The target was small ribosomal subunit protein bS20 from Prochlorococcus marinus.

Target sequence: MANNKSAKKRIQIAERNRLNNKSYKSTVRTLTKKTLENCEKYKKEPNEDNMNLVKTSLNKAFSLIDKAVKKNVLHKNNGANKKSKINKFVKTALNIK

Starting antibody Fv, each chain numbered sequentially: VH: QVQLQESGPGLVKPSETLSLTCTVSGFSSSSGYPHWVRQAPGKGLEWLGVILFEGMPAYNTPFTSRLTISVDTSKNQFSLKLSSVTAADTAVYYCARSYKDALDHWGQGTLVTVSS VL: EIVLTQSPDFQSVTPKEKVTITCRASQSIGTRLHWYQQKPDQSPKLLIKHASTLLSGIPSRFSGSGSGTDFTLTINSLEAEDAATYYCQQYLSARLTFGQGTKLEIK

This is the structural model for those sequences.
Amino acid sequence: MANNKSAKKRIQIAERNRLNNKSYKSTVRTLTKKTLENCEKYKKEPNEDNMNLVKTSLNKAFSLIDKAVKKNVLHKNNGANKKSKINKFVKTALNIK
Amino acid sequence: QVQLQESGPGLVKPSETLSLTCTVSGFSSSSGYPHWVRQAPGKGLEWLGVILFEGMPAYNTPFTSRLTISVDTSKNQFSLKLSSVTAADTAVYYCARSYKDALDHWGQGTLVTVSS
Amino acid sequence: EIVLTQSPDFQSVTPKEKVTITCRASQSIGTRLHWYQQKPDQSPKLLIKHASTLLSGIPSRFSGSGSGTDFTLTINSLEAEDAATYYCQQYLSARLTFGQGTKLEIK
Repeated sequence: MANNKSAKKRIQIAERNRLNNKSYKSTVRTLTKKTLENCEKYKKEPNEDNMNLVKTSLNKAFSLIDKAVKKNVLHKNNGANKKSKINKFVKTALNIK
Repeated sequence: QVQLQESGPGLVKPSETLSLTCTVSGFSSSSGYPHWVRQAPGKGLEWLGVILFEGMPAYNTPFTSRLTISVDTSKNQFSLKLSSVTAADTAVYYCARSYKDALDHWGQGTLVTVSS
Repeated sequence: EIVLTQSPDFQSVTPKEKVTITCRASQSIGTRLHWYQQKPDQSPKLLIKHASTLLSGIPSRFSGSGSGTDFTLTINSLEAEDAATYYCQQYLSARLTFGQGTKLEIK
């Protein structure tokens, strides 16, 4: 028979992991949105300063996606798909292949 | 002050790959991007491509299938490979670096001749 | 692709004359245009950025104007050292193009 202290500890760990995963996913979504917003800004005003904004936000989004994959918040295929979609949008906005 | 210098073979045989390296030295306070530009003898400037962030290149459309531009950050170098060359690829090749949307730093250029 | 067409291709000029070189873009590029000077056997040198902003160290006899599709480089009172080929360059995106060049020679 499993003791109540062991079961209670597992419930606390599961809730902490759920909240941590939600935080990672929310932040990934926020940084992705910021990257796309910066792409729109570049399309309206093409210049190197706005390209650097895309670069900075892209790097932050990719770094967080990689961390989320490392921590098993995202499966590696899901992380790769997110990066691929962001890359495609960025390449279109910068008019590159 | 940033300085750029092209290096590589001056003679390349037709159908082979032209390979050049640009060595970057000095200090720059800007976050510019490296470009390759060429100029056939007696002709105008022709933009070849740029390396953007994340090693993300953009190539001039006619060169998309033959051109590879890459970066070696550990050596402060970036390179150009142009495959399947012909006499039409004979040119002075320049590396350059952008600042505020303009190519303000240029190498001296290196002549590459494509000849049997 | 954005095509830049310069005019004239070549001009023989006398010192102290005013020289005008034009660049026409195949579509509107706002003021996203630079001008370069290239002397024989030298690398190009940036003269004017953003259509009209003269770089530090460039003589004030050089000026640029225009927006949209029509741009002008002006040399007010030409000097012998200004004999060179001049190029316009657009930057509407990460893909650049140059005009075909305008060669100025001294009579």

Every structure and binding outcome here was computed rather than measured.

Light Ser93Gly was predicted to make a slightly better binder than the starting design. In CDR-L3, the serine had packed against target Asn95 and hydrogen-bonded to it, whereas glycine only grazed target Tyr42. Elsewhere, heavy Phe53 gained packing against target Met51, and light Arg32 lost packing against target Pro46. Glycine's flexibility may have let the interface settle differently. This variant became the template, the design on which further swaps were made and judged.

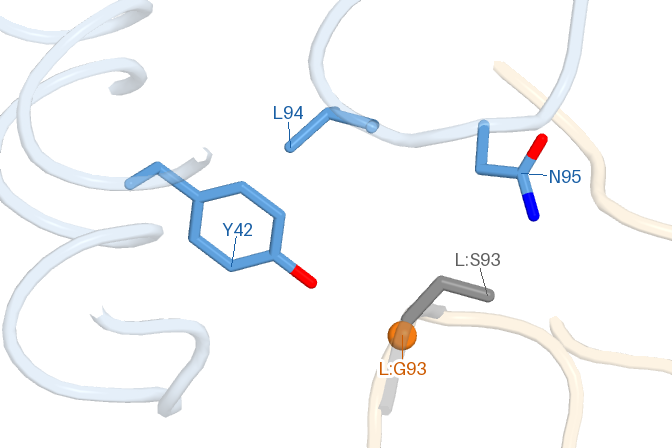
Light Ser93Gly near target Tyr42, Leu94 and Asn95, with the old side chain gray, the new residue orange and the target blue. Here and below, any dashes link polar atoms that lie close in one sampled model; only those that persist from model to model count as bonds in the text.

When heavy Lys100Gln was introduced, the modelled complex was about as tight as the template's. This CDR-H3 position lost its salt bridge to target Asp49 but kept the hydrogen bond from its backbone to target Glu48, while heavy Ser31 gained one to target Asn52. The positive charge appeared dispensable, and the template stood.

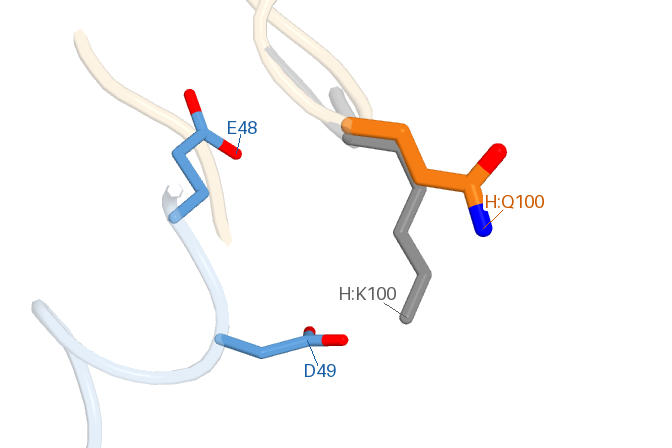
Heavy Lys100Gln beside target Glu48 and Asp49.

For the heavy Ser30Thr + heavy Lys100Gln + light Arg32Tyr variant, predicted affinity fell far below the template's. Heavy Ser30 had only brushed target Lys55, heavy Lys100 had engaged target Glu48 and Asp49, and light Arg32 had hydrogen-bonded to the backbone of target Pro46. The variant could not be placed reliably, so no new contacts explained the fall. Lys100Gln had been neutral alone, which pointed to the other swaps or the combination. The variant was dropped.

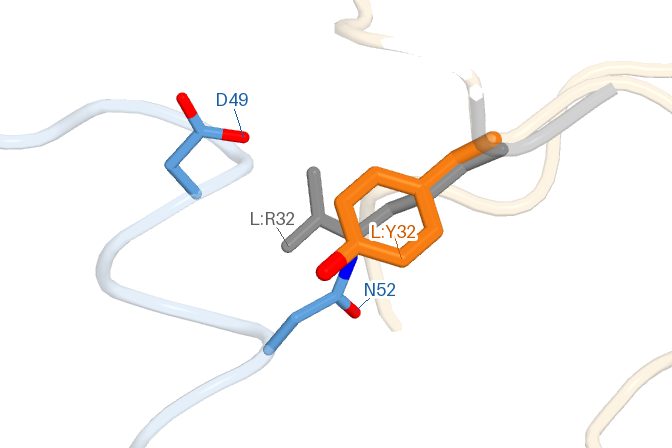
Light Arg32Tyr with target Asp49 and Asn52, the old binder laid onto the new pose.

Variant heavy Gly32Lys + heavy Tyr33Thr + light Arg95Lys was predicted to be affinity-preserving. In CDR-H1, Gly32 had grazed target Glu48, while Tyr33 had packed against target Glu48 and Met51 and hydrogen-bonded to Asn52. Neither replacement held a steady contact, and heavy Phe53 lost target Met51, Val54 and Val90. Light residue 95 traded a hydrogen bond to the backbone of target Asn95 for packing against Ile96. Gains elsewhere, including a backbone-to-backbone hydrogen bond between light Ala94 and target Leu94, may have offset the losses. The template was unchanged.

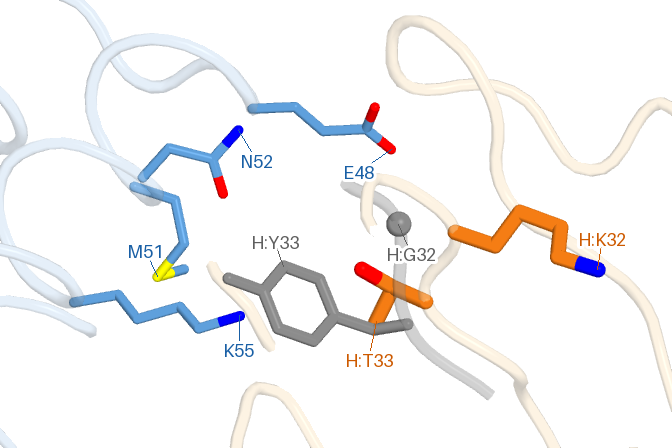
Heavy Tyr33Thr + Gly32Lys with target Glu48, Met51, Asn52 and Lys55.

Variant light Arg32Trp, modelled against the target, showed essentially no change in affinity. This CDR-L1 position gave up its hydrogen bond to the backbone of target Pro46 and rested against target Asn47 instead. That packing, with new contacts such as heavy Glu54 against target Phe62, plausibly made up for the bond. The swap was not kept.

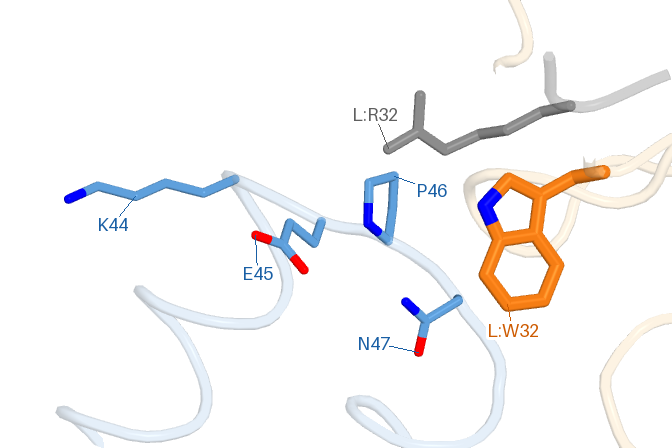
Light Arg32Trp beside target Lys44, Glu45, Pro46 and Asn47.

For heavy Ala58Ile, the computed binding outlook was negative. Both side chains packed against target Ile96 from CDR-H2, but with isoleucine, heavy Phe53 lost target Met51, Val54 and Val90, while heavy Tyr33 and Leu52 picked up target Lys55. The branched side chain may have shifted the loop. The same Phe53 losses had already occurred in a neutral variant, however, so they were an incomplete explanation. Alanine stayed.

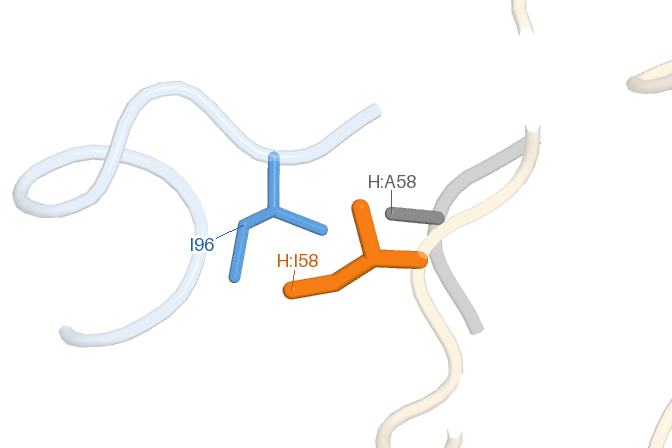
Heavy Ala58Ile beside target Ile96.

Heavy Glu54Gln + heavy Lys100Gln + light Arg32Tyr was predicted to make a better binder and became the template. In CDR-H2, Glu54 had scarcely reached target Leu58 and Asn59, whereas Gln54 packed against target Leu58 and Phe62 and hydrogen-bonded to Asn59. A neutral amide is probably easier than a carboxylate to bury beside such hydrophobic residues. Heavy Gln100 kept the backbone bond to target Glu48. Light Tyr32 replaced arginine's bond to target Pro46 with packing and hydrogen bonds to Glu45 and Asn47, a role suited to a ring bearing a hydroxyl. Target Pro46 now met light Leu92 and formed a backbone-to-backbone hydrogen bond with light Gly93.

No single swap could take the credit. The earlier variant sharing Lys100Gln and Arg32Tyr had fared far worse, suggesting that Ser30Thr had hurt, Glu54Gln had helped, or both.

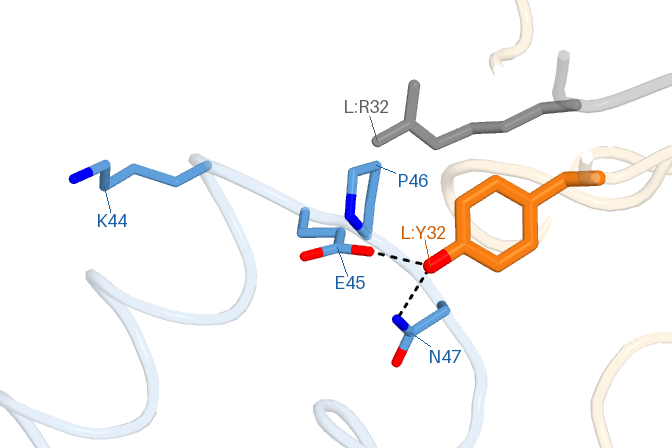
Light Arg32Tyr beside target Lys44, Glu45, Pro46 and Asn47.

When heavy Ala58Lys was introduced, predicted binding was little different from the new template's. Alanine by now only grazed target Ile96, while lysine packed against target Asn95 and hydrogen-bonded to the backbone of Leu94. Heavy Asp101, however, came close to the like-charged target Glu48, perhaps cancelling the gain. Tolerance of a long, flexible residue suggested that isoleucine's problem had been shape more than size, although the templates differed. The swap was set aside.

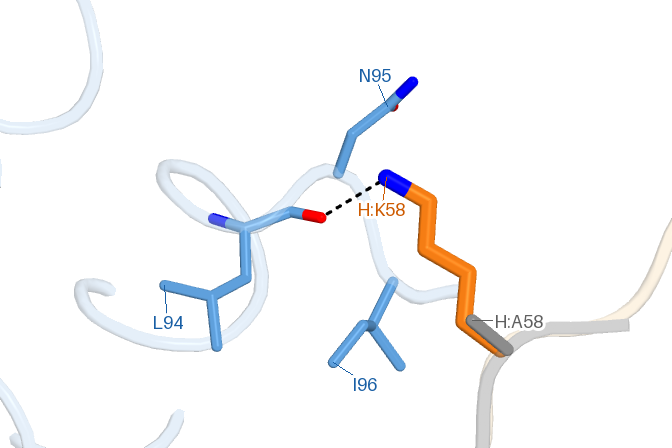
Heavy Ala58Lys with target Leu94, Asn95 and Ile96.

For the heavy Asp101Asn variant, predicted affinity fell sharply. In CDR-H3, aspartate had packed against target Asn47 and hydrogen-bonded to the backbone of Glu48, while asparagine merely lay against Glu48. That target residue sat at the start of a helix, where exposed backbone NH groups tend to favor a negative partner, so the charge probably mattered. Heavy Tyr33 also lost its contacts with target Glu48 and Met51 and its hydrogen bond to Asn52. New packing elsewhere did not compensate, and aspartate stayed.

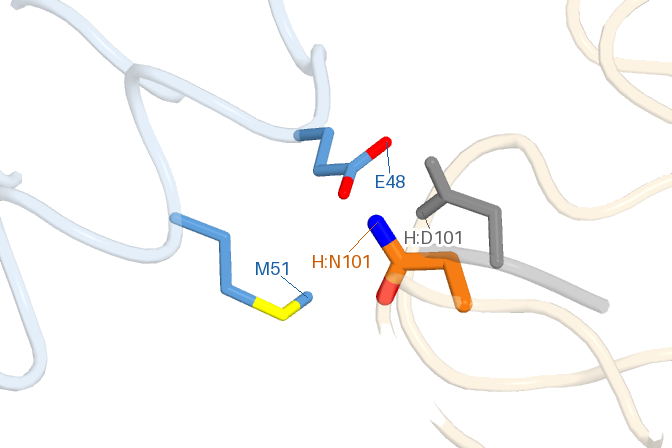
Heavy Asp101Asn with target Glu48 and Met51, the old binder laid onto the new pose.

Variant heavy Asp101Lys was computed to be strongly affinity-lowering. Lysine packed against target Met51 and bonded to Glu48 through its own backbone, but its side chain could not accept a hydrogen bond as aspartate's had. The same heavy Tyr33 contacts disappeared. Removing and reversing the charge had both been costly, supporting a need for the carboxylate, and the template stood.

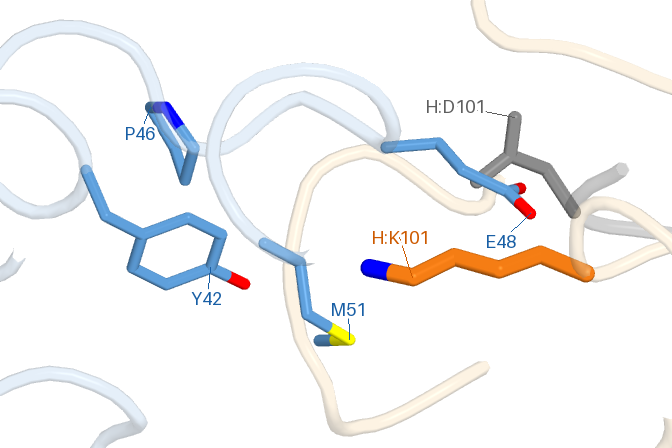
Heavy Asp101Lys with target Tyr42, Pro46, Glu48 and Met51, the old binder laid onto the new pose.

Variant light Gly93Met, modelled against the target, showed a large loss in affinity. Methionine packed against target Tyr42, Pro46 and Asn95, and its backbone bonded to Tyr42, but glycine's backbone bond with Pro46 was gone. Despite other new contacts, heavy Tyr33, Phe53 and Gln54 lost packing against target Asn52, Val54 and Leu58, respectively. Bulk here seemed to push the heavy chain out of position, and the swap was dropped.

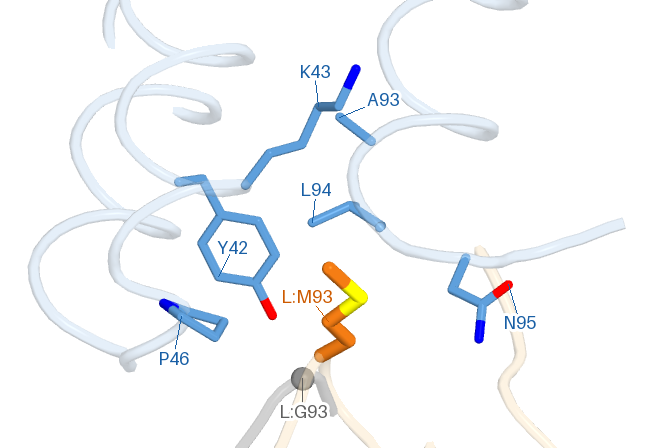
Light Gly93Met among target Tyr42, Lys43, Pro46, Ala93, Leu94 and Asn95.

For heavy Gln54Leu, the predicted binding outlook was strongly negative. Leucine might have suited target Leu58 and Phe62, but it could not reproduce glutamine's hydrogen bond to target Asn59. With no dependable pose for the variant, that explanation remained tentative. Glutamine was retained.

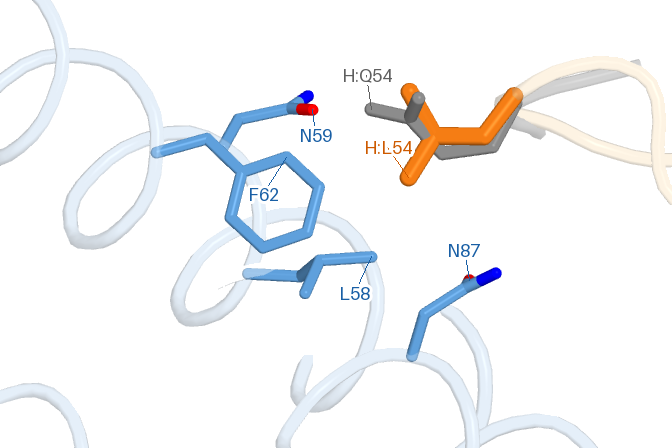
Heavy Gln54Leu with target Leu58, Asn59, Phe62 and Asn87.

Light Gly93Asn was predicted to make a far worse binder, and glycine stayed. Its placement was too uncertain to show what became of the backbone bond with target Pro46. Since polar asparagine and hydrophobic methionine both fared badly, while serine had been only slightly behind glycine, limited room seemed the likeliest cause.

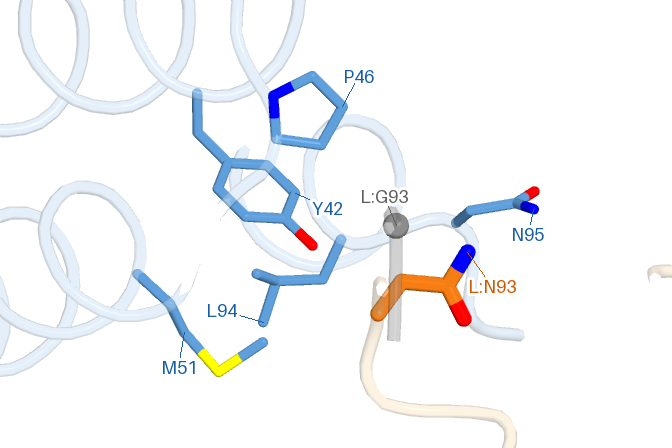
Light Gly93Asn with target Tyr42, Pro46, Met51, Leu94 and Asn95.

When heavy Pro57Thr was introduced, the modelled complex was tighter, and the swap was kept. Both residues only skimmed target Ile96. Heavy Tyr33 gained packing against target Lys55, and heavy Asp101 lost packing against target Asn47. These contacts did not clearly explain the gain, though removing proline's backbone constraint may have let CDR-H2 relax.

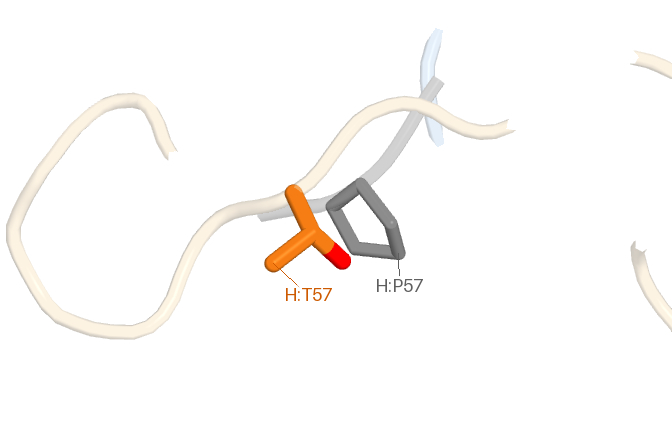
Heavy Pro57Thr, with no target residue close enough to be drawn.

That variant was the best overall, with a confidently modelled interface and far better predicted binding than the start. It carried heavy Glu54Gln + Pro57Thr + Lys100Gln and light Arg32Tyr + Ser93Gly.

Final design: VH: QVQLQESGPGLVKPSETLSLTCTVSGFSSSSGYPHWVRQAPGKGLEWLGVILFQGMTAYNTPFTSRLTISVDTSKNQFSLKLSSVTAADTAVYYCARSYQDALDHWGQGTLVTVSS VL: EIVLTQSPDFQSVTPKEKVTITCRASQSIGTYLHWYQQKPDQSPKLLIKHASTLLSGIPSRFSGSGSGTDFTLTINSLEAEDAATYYCQQYLGARLTFGQGTKLEIK

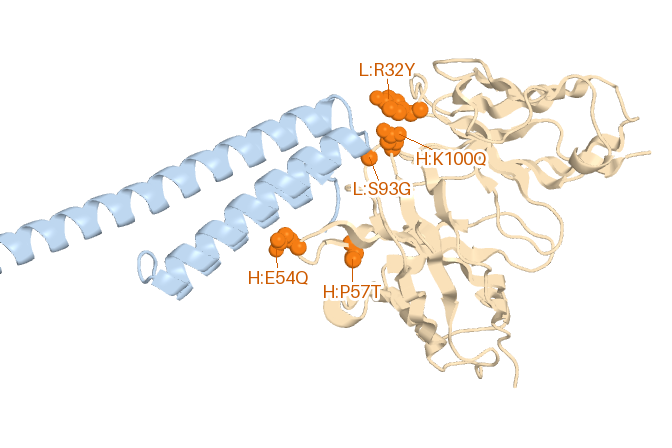
The whole final complex, with the target pale blue, the binder pale orange and side chains that differ from the start as orange spheres.

The predictions favored a hydrophobic center with specific polar contacts around it. Heavy Phe53 lay across target helix residues Met51, Val54, Lys55, Leu58, Val90 and Leu94, flanked by heavy Leu52 and Met56, although none of these binder residues was varied. Beside them, heavy 54 did best as glutamine, which could both pack and hydrogen-bond to target Asn59, and heavy 57 did better as threonine than proline. Target Glu48 was held by heavy Ser98, the backbone of heavy 100 and heavy Asp101, whose negative charge appeared especially important. Heavy Tyr33 added packing and a bond to target Asn52, though one combined variant tolerated its loss. Along the target loop from Glu45 to Asn47, the favored design had glycine at light 93 and tyrosine at light 32, the latter never tested alone.

The predictions argued against asparagine or lysine at heavy 101, side chains larger than serine at light 93, leucine at heavy 54, isoleucine at heavy 58 and, less certainly, threonine at heavy 30.